Reading an antibody interface on a DUF5615 protein

The target is a DUF5615 domain-containing protein from Halobacteriales, possibly one domain of a longer chain. Its site combines helices, strands and loops, with aromatic side chains lying among charged ones. The binder is an antibody Fv. Structures and binding effects here are model predictions, so experiments might tell a different story.

Target sequence: MAQLSFLADEHVKRSYIHALRGNGVDVVAVIEGDRTGQKDDVHLQRSSQRNLVVVTNDDDFVRLAQKQSHTGIVFYSEQNHDPSDFVTAIRRIDRFFSPDDMRNHVEWLENWL

Starting design: VH: QVQLVQSGAEVKKPGSSVKVSCKASGGSISRLAISWVRQAPGQGLEWMGWIVSYVDALNYAQKFQGRVIITADESSNTAYMELNSLKSEDTAVYYCAKLTPYFFIQPPKRNDKDLDIWGQGTMVTVSS VL: DIVLTQTPLSLPVSLGDQASISCRSSQSLVDILGENYLHWYLQKPGQSPKLLIYKASNRASGVPDRFSGSGSGTDFTLKISRVEAEDLGVYFCSQSVLRYPHTFGAGTKLELK

Structure prediction before any mutation:
């Protein structure tokens, strides 16, 4: 059974989010705020409070998050994964890692393809 | 502590197949990232692929795609590597290894003694 | 594939000598977090390879402090400050950068003069 809950940031394609949910992955999509970006701080705080693993392809976000404690990040570098491959990798990560394993950890989606 | 023990040496004819076993103790084989690496006599190391069977993760090096089959059997706590259509250049020592997570998986930084674990190697000789 | 070029391929020494082995990569081994995915192994005669140094400069458990690794990006060095008899064997560099397959250098044989 799935152990992790995920927060997909605003850069994660809707096709990936749809495919993840269709395959039983617990994922919350970031609700886009206005252009000021102030809501992003609230979403990062909420992910930590809810023990959510952030799924992102934004390497600047990853570098910033690594300067502090976080509840885990799944990073991907390729923008054009087939949605079924994306789901497969996330499900492998979900089954392999506990929430404790993910604490302060960055895992690369491409390791699980 | 996990240990990996491999099957014994084999002598094979060209065109045949070999299946090398790798039995784990001190941990479940299905939850380990098991790689297969070979070394021809007097040569360097060559990675063949890996498996994490608990999550159905499996990868083959492109050179061996189509000839290698890597599996794991949880009930016997054993991983297997089968290499088909053997040629004389497949003569090598074949290793199974739990490679450290920084190859595939980043573990918590708590325990250096969970680093690499290698089987003892299995010599496979392919000759007519 | 990422090609690792080791020099020298053979390194004759006397016990007590300093030894230095180079590994050069065909492309950068650094990730977005600044970690270099270059590792060093020693294979003693008749034995399996044993990890010495991981991520360029970190000594594995039980490895004496006479072993040190350095370098970043494409150029890496393993040094042994005072060679002992137990250090004889073949040294391999290896890389585990994202994108499979993993590759190894051809090896450097450290042997007595």
């Amino acid at each position: 059974m799935a152990q992790l809950s995920f927060l997909a940031d605003e850069h994660v394609k809707r096709s990936y989010i749809h495919a993840l949910r269709g395959n039983g992955v617990d994922v919350v999509a970031v609700i886009e705020g206005d252009r000021t970006g102030q809501k992003d701080d609230v979403h990062l705080q909420r992910s930590s409070q809810r023990n959510l693993v952030v799924v992102t392809n934004d390497d600047d976000f990853v570098r910033l998050a690594q300067k502090q404690s976080h509840t885990g990040i799944v990073f991907y570098s390729e923008q054009n994964h087939d949605p079924s491959d994306f789901v497969t990798a996330i499900r492998r990560i979900d089954r392999f890692f506990s929430p404790d394993d993910m604490r302060n950890h960055v895992e690369w989606l491409e390791n699980w393809l | 502590q996990v240990q990996l023990v491999q099957s014994g040496a084999e002598v094979k004819k060209p065109g045949s197949s070999v299946k090398v076993s790798c039995k784990a103790s001190g941990g479940s084989i299905s939850r380990l990232a098991i790689s297969w690496v070979r070394q021809a006599p007097g040569q360097g190391l060559e990675w063949m692929g890996w498996i994490v069977s608990y999550v159905d993760a499996l990868n083959y090096a492109q050179k061996f795609q189509g000839r290698v089959i890597i599996t794991a059997d949880e009930s016997s706590n054993t991983a297997y590597m089968e290499l088909n259509s053997l040629k004389s250049e497949d003569t090598a020592v074949y290793y199974c290894a739990k490679l450290t997570p920084y190859f595939f998986i980043q573990p918590p930084k708590r325990n250096d003694k969970d680093l690499d674990i290698w089987g003892q190697g299995t010599m496979v000789t392919v000759s007519s | 594939d990422i090609v690792l070029t080791q020099t020298p391929l053979s390194l004759p020494v006397s016990l007590g000598d300093q030894a230095s082995i180079s590994c050069r990569s065909s492309q950068s081994l650094v990730d977005i977090l600044g970690e270099n995915y270059l590792h060093w192994y020693l294979q003693k005669p008749g034995q399996s390879p044993k990890l010495l140094i991981y991520k360029a400069s970190n000594r594995a458990s039980g490895v004496p402090d006479r072993f040190s690794g350095s370098g970043s990006g494409t150029d890496f060095t393993l040094k042994i400050s005072r060679v002992e008899a137990e250090d004889l064997g073949v040294y391999f560099c290896s890389q585990s950068v994202l994108r499979y397959p993993h590759t190894f250098g051809a090896g450097t044989k450290l042997e007595l003069k």

Numbering runs sequentially along each chain. Binder residues always carry VH or VL, and the rest belong to the target. At the outset, CDR-H2 lies against Arg92, Arg95, Phe96 and Trp112, CDR-H3 reaches His105 and Asn111, and the VL loops cover Trp108 and the helix around Val62. Each step is compared with the reference, the best design so far, which is initially the starting design.

Q: What happens with VH Arg110→Thr, VH Asn111→Ser and VL Leu33→Ile together?

A: Computed binding barely moves, so the reference stays. Neither VH position, both in CDR-H3, holds a lasting contact before or after. In CDR-L1, the isoleucine keeps Gln66 and trades Val106 for Val62 and Trp108, while VL Ile32 loses Trp108. The packing seems simply to be redistributed.

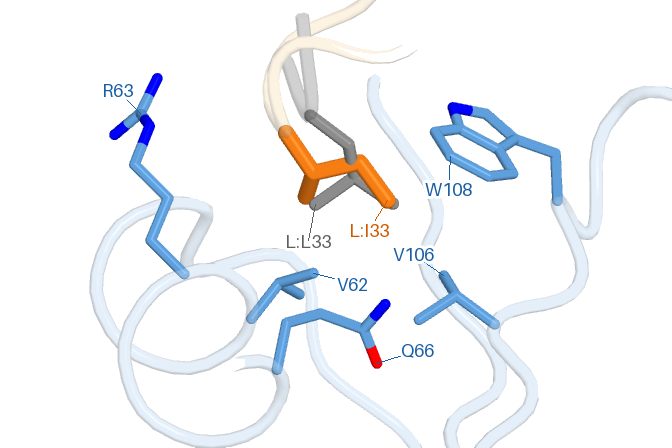
VL Leu33→Ile near Val62, Gln66, Val106 and Trp108, with the old side chain gray, the new one orange and target residues blue. In every panel, a dashed line is a polar contact in that particular model; the text follows the consensus of the predictions, so the two can differ.

Q: What about VH Leu58→Phe, in CDR-H2?

A: No real change in affinity is expected, and the swap is set aside. VL Leu33 picks up Val62, but neither side chain at VH 58 engages the target, so the ring presumably has nothing to cover.

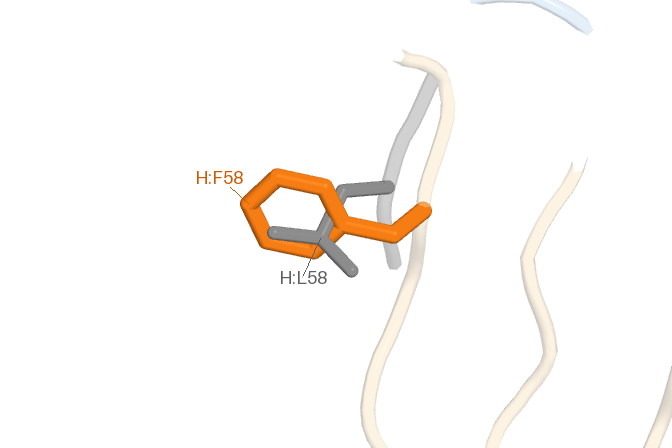
VH Leu58→Phe, with no target residue close enough to draw.

Q: How do VH Val52→Leu, VH Arg110→Thr and VL Leu98→Pro fare?

A: Computed binding goes up, and all three enter the reference. In CDR-H2, the longer leucine keeps Phe96 and also reaches Trp112, a natural pairing of aliphatic and aromatic surfaces. In CDR-L3, proline retains Trp108 and Asn111 but gives up Glu110. VH Thr110 stays off the target.

Nearby, VH Tyr54 gains Phe96, VL Leu33 gains Val62 and VL Tyr37 hydrogen-bonds to Trp108, which VL Ile32 releases. Better coverage of the aromatics is a plausible cause, though no single swap can claim the credit.

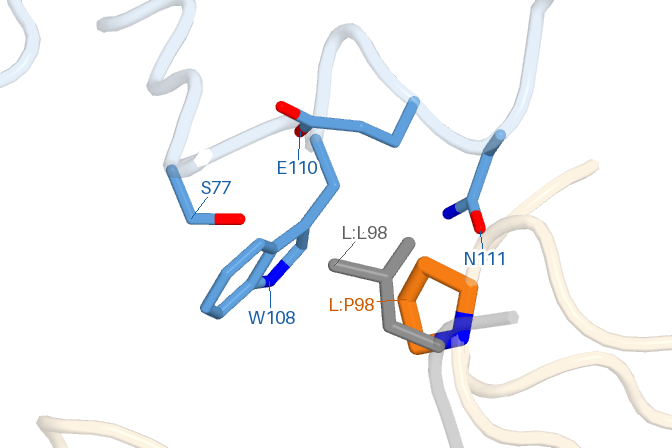
VL Leu98→Pro beside Ser77, Trp108, Glu110 and Asn111.

Q: Next comes VL Ile32→Ser, in CDR-L1. What follows?

A: The swap is expected to reduce affinity sharply, and it is dropped. Isoleucine nestles against Asp59, Val62 and Phe75, with a backbone hydrogen bond to Arg63. With serine, the binder has no reliable predicted placement. A small polar side chain probably cannot replace that hydrophobic anchor.

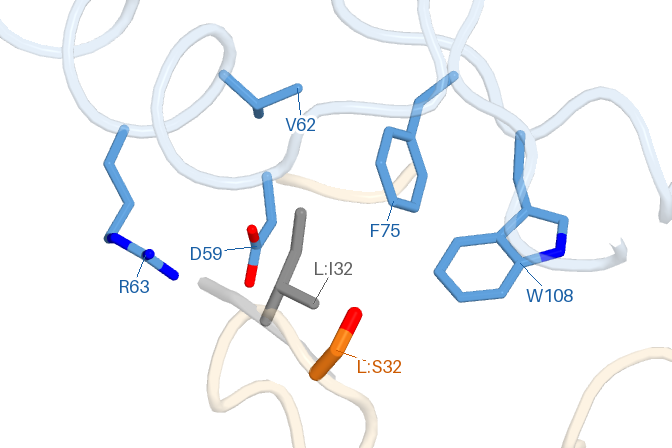
VL Ile32→Ser with Asp59, Val62, Arg63, Phe75 and Trp108.

Q: And VH Leu52→Phe?

A: Down goes computed binding, so leucine remains. Both residues touch Phe96 and Trp112, and the hydrogen bond from VL Tyr37 to Trp108 disappears. A rigid ring may fit this spot less comfortably, but the contacts alone do not settle the cause.

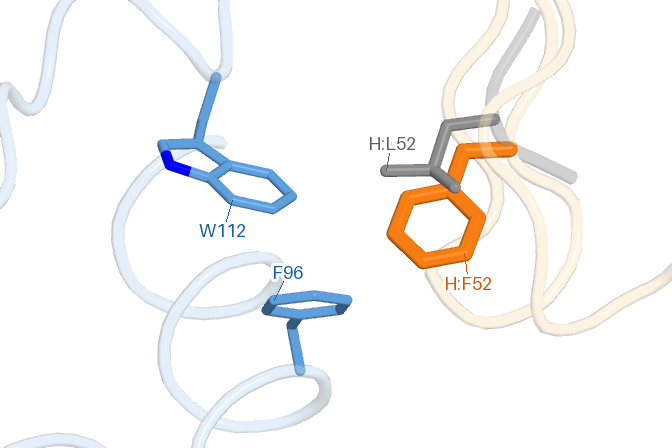
VH Leu52→Phe next to Phe96 and Trp112.

Q: What does VH Phe104→Asp do in CDR-H3?

A: Predicted affinity holds about level, and the reference stands. The ring rests on Trp112, whereas aspartate only grazes His105 and Glu107. The VL Tyr37 hydrogen bond goes again, this time without evident cost, suggesting that neither it nor the ring is essential.

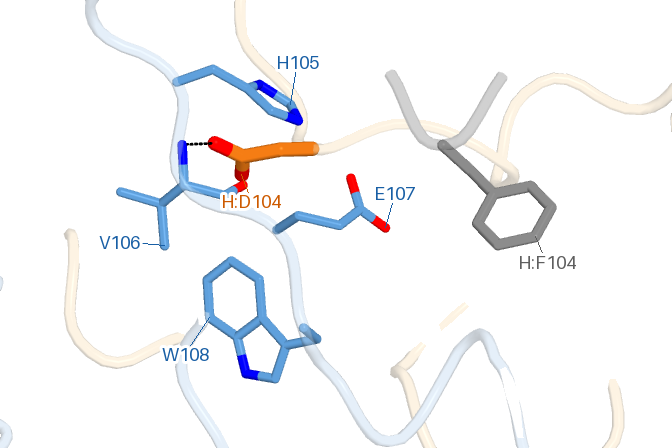
VH Phe104→Asp near His105, Glu107 and Trp108, with the old binder overlaid on the new pose.

Q: Back in CDR-H2, what comes of VH Ala57→Gln?

A: This swap is expected to enhance affinity, and it joins the reference. Alanine touches only Arg92 in the preceding reference. Glutamine also lies against Trp112 and hydrogen-bonds to the backbone of Asn111 and Leu113, at the end of the target chain. Its reach and its amide could both help, and the gain comes despite losing the VL Tyr37 hydrogen bond.

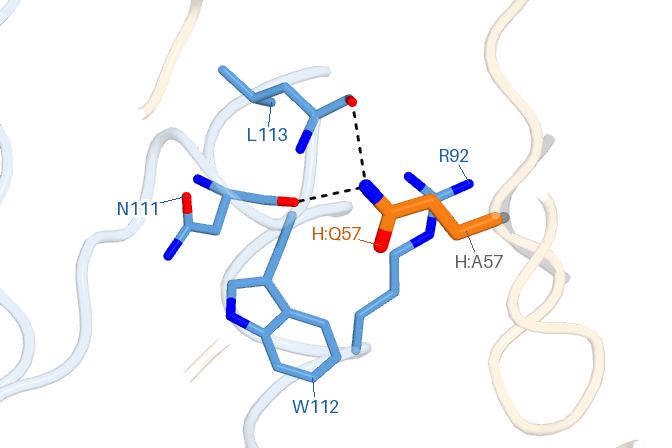
VH Ala57→Gln among Arg92, Asn111, Trp112 and Leu113.

Q: Suppose we combine VH Ile105→Arg, VH Lys109→Arg and VL Leu33→Ile?

A: Computed binding is much the same, and none is kept. VH 105 has no persistent partner either way, and VH Arg109 merely brushes Asp100 and Asp101, which the lysine does not engage. VL 33 keeps Gln66 but loses Val62, Arg63 and Val106, while VL Arg99 loses its salt bridge to Glu78. The contacts do not explain why these losses cost so little.

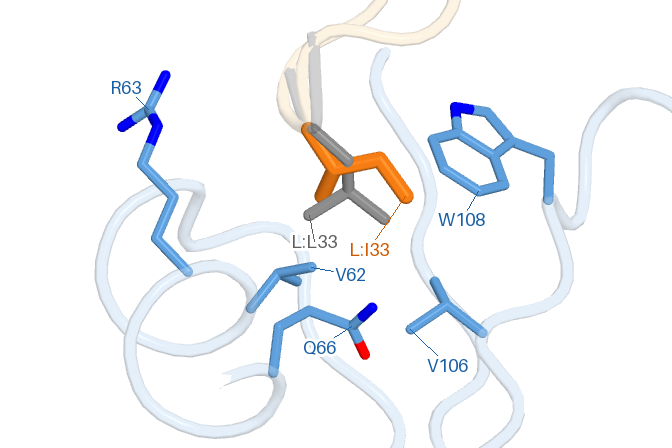
VL Leu33→Ile alongside Val62, Arg63, Gln66, Val106 and Trp108.

Q: Where do VH Val55→Asn, VH Phe104→Leu and VL Tyr37→Asn take us?

A: Computed binding falls steeply, and the set is discarded. No dependable pose emerges. In the reference, VH Val55 sits against Arg92, Arg95, Phe96 and Trp112, with a backbone hydrogen bond to Arg92. VH Phe104 meets His105, Glu107 and Trp112, while VL Tyr37 only skims Trp108. Since VH 104 tolerated aspartate earlier, a polar amide in the valine's hydrophobic seat is the leading suspect, although that swap is not isolated.

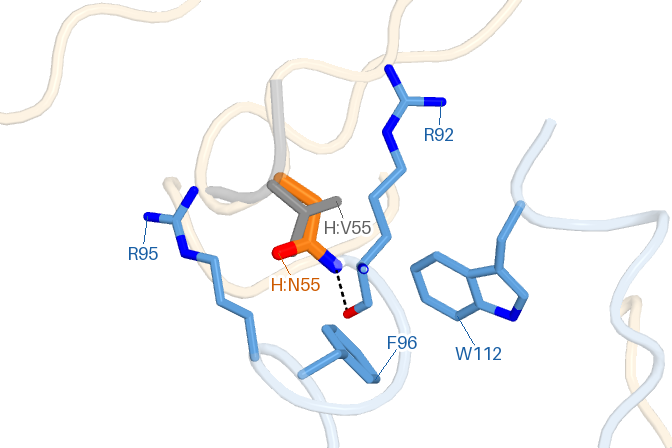
VH Val55→Asn with Arg92, Arg95, Phe96 and Trp112.

Q: What does VH Lys109→Arg do alone?

A: It leaves expected affinity where it was and is not adopted. Lysine has no lasting partner, and arginine just reaches Asp100. Opposite charges in such glancing contact probably contribute little.

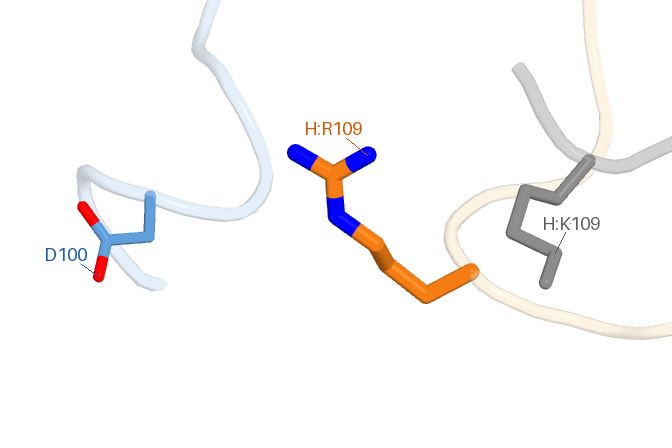
VH Lys109→Arg near Asp100, with the old binder superposed on the new pose.

Q: How about VH Arg31→Lys, VH Asp56→Asn and VH Phe103→Pro?

A: Again computed binding hardly shifts, and the reference is retained. In CDR-H1, arginine lightly touches Met1 and Phe96, and lysine only the latter. VH Asn56 forfeits the salt bridge to Arg95 but preserves the backbone hydrogen bond to Arg92. In CDR-H3, proline replaces a backbone hydrogen bond to Asn111 with packing. Unless the effects cancel, the lost polar links matter little.

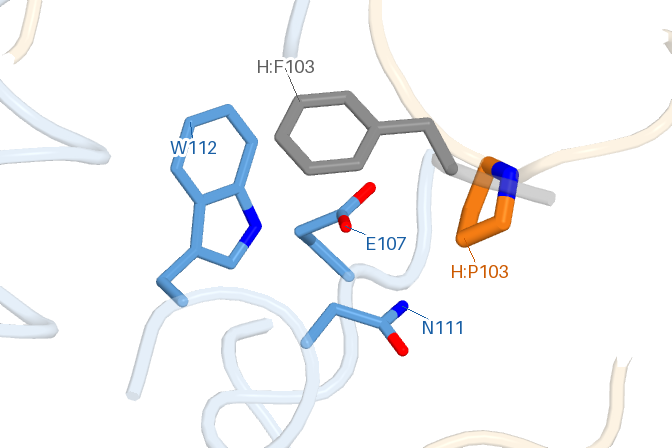
VH Phe103→Pro beside Glu107, Asn111 and Trp112.

Q: And VH Phe103→Met by itself?

A: Affinity is predicted to stay similar, so phenylalanine remains. The backbone hydrogen bond to Asn111 gives way to a faint touch, supporting the idea that this position bears little load.

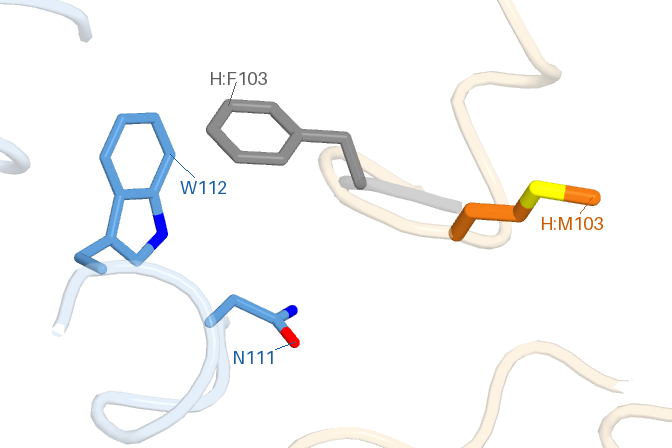
VH Phe103→Met near Asn111 and Trp112.

Q: What happens when VL Leu33→Ile stands alone?

A: There is no appreciable change in computed binding, and leucine is kept. Isoleucine retains Val62 and Gln66, loses Arg63 and Val106, and adds a backbone hydrogen bond to Gln66. Either hydrophobic isomer seems to serve.

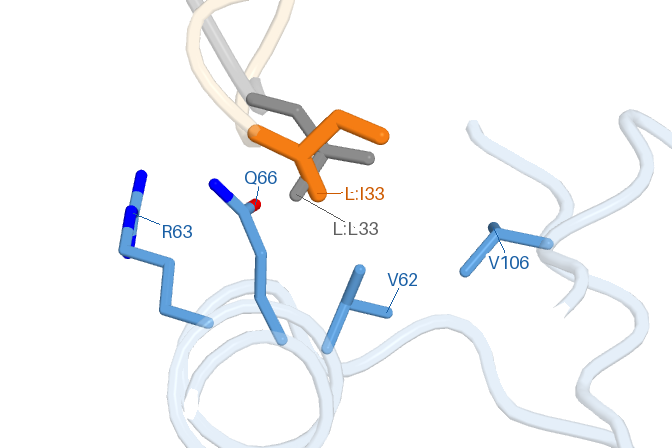
VL Leu33→Ile with Val62, Arg63, Gln66 and Val106.

Q: What results from VH Gln57→Leu, VH Asn111→Ser and VL Arg99→Gly?

A: Together they are expected to enhance affinity, and they form the new reference. Leucine keeps Arg92 and Trp112 without glutamine's hydrogen bonds, hinting that reach and packing matter more here than the amide. VH 111 remains out of contact. In CDR-L3, glycine abandons the Glu78 salt bridge and only grazes Glu110 and Asn111. Meanwhile VH Pro107 settles onto Asp101 and VH Pro108 onto His105. The gain may come from this seating of CDR-H3, but it belongs to the three swaps jointly.

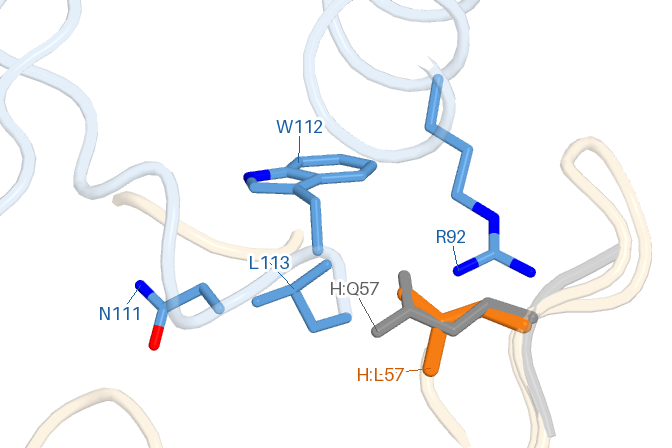
VH Gln57→Leu among Arg92, Asn111, Trp112 and Leu113.

That reference is the best design overall. It carries VH Val52→Leu, VH Ala57→Leu, VH Arg110→Thr, VH Asn111→Ser, VL Leu98→Pro and VL Arg99→Gly. Its computed binding is far above the start's, though confidence in the interface is only moderate.

Final design: VH: QVQLVQSGAEVKKPGSSVKVSCKASGGSISRLAISWVRQAPGQGLEWMGWILSYVDLLNYAQKFQGRVIITADESSNTAYMELNSLKSEDTAVYYCAKLTPYFFIQPPKTSDKDLDIWGQGTMVTVSS VL: DIVLTQTPLSLPVSLGDQASISCRSSQSLVDILGENYLHWYLQKPGQSPKLLIYKASNRASGVPDRFSGSGSGTDFTLKISRVEAEDLGVYFCSQSVPGYPHTFGAGTKLELK

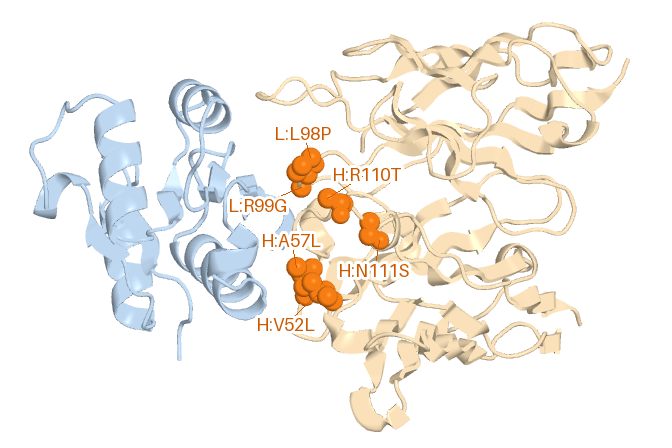
The whole final complex, with the target pale blue, the binder pale orange and side chains that differ from the start as orange spheres.

What, then, does this target want? The predictions favor hydrophobic packing on two patches. Over Arg92, Phe96 and Trp112, they favor leucine at VH 52, valine at VH 55 and a side chain longer than alanine, leucine or glutamine, at VH 57. Around Val62, Phe75 and Trp108, they favor isoleucine at VL 32, supported by leucine or isoleucine at VL 33, with proline at VL 98 compatible with the best design.

They argue against a small polar residue at VL 32, phenylalanine at VH 52 and, less certainly, asparagine at VH 55. VH 58, 103, 104 and 109 tolerate the swaps tried singly, and the salt bridges at the rim appear dispensable in these models.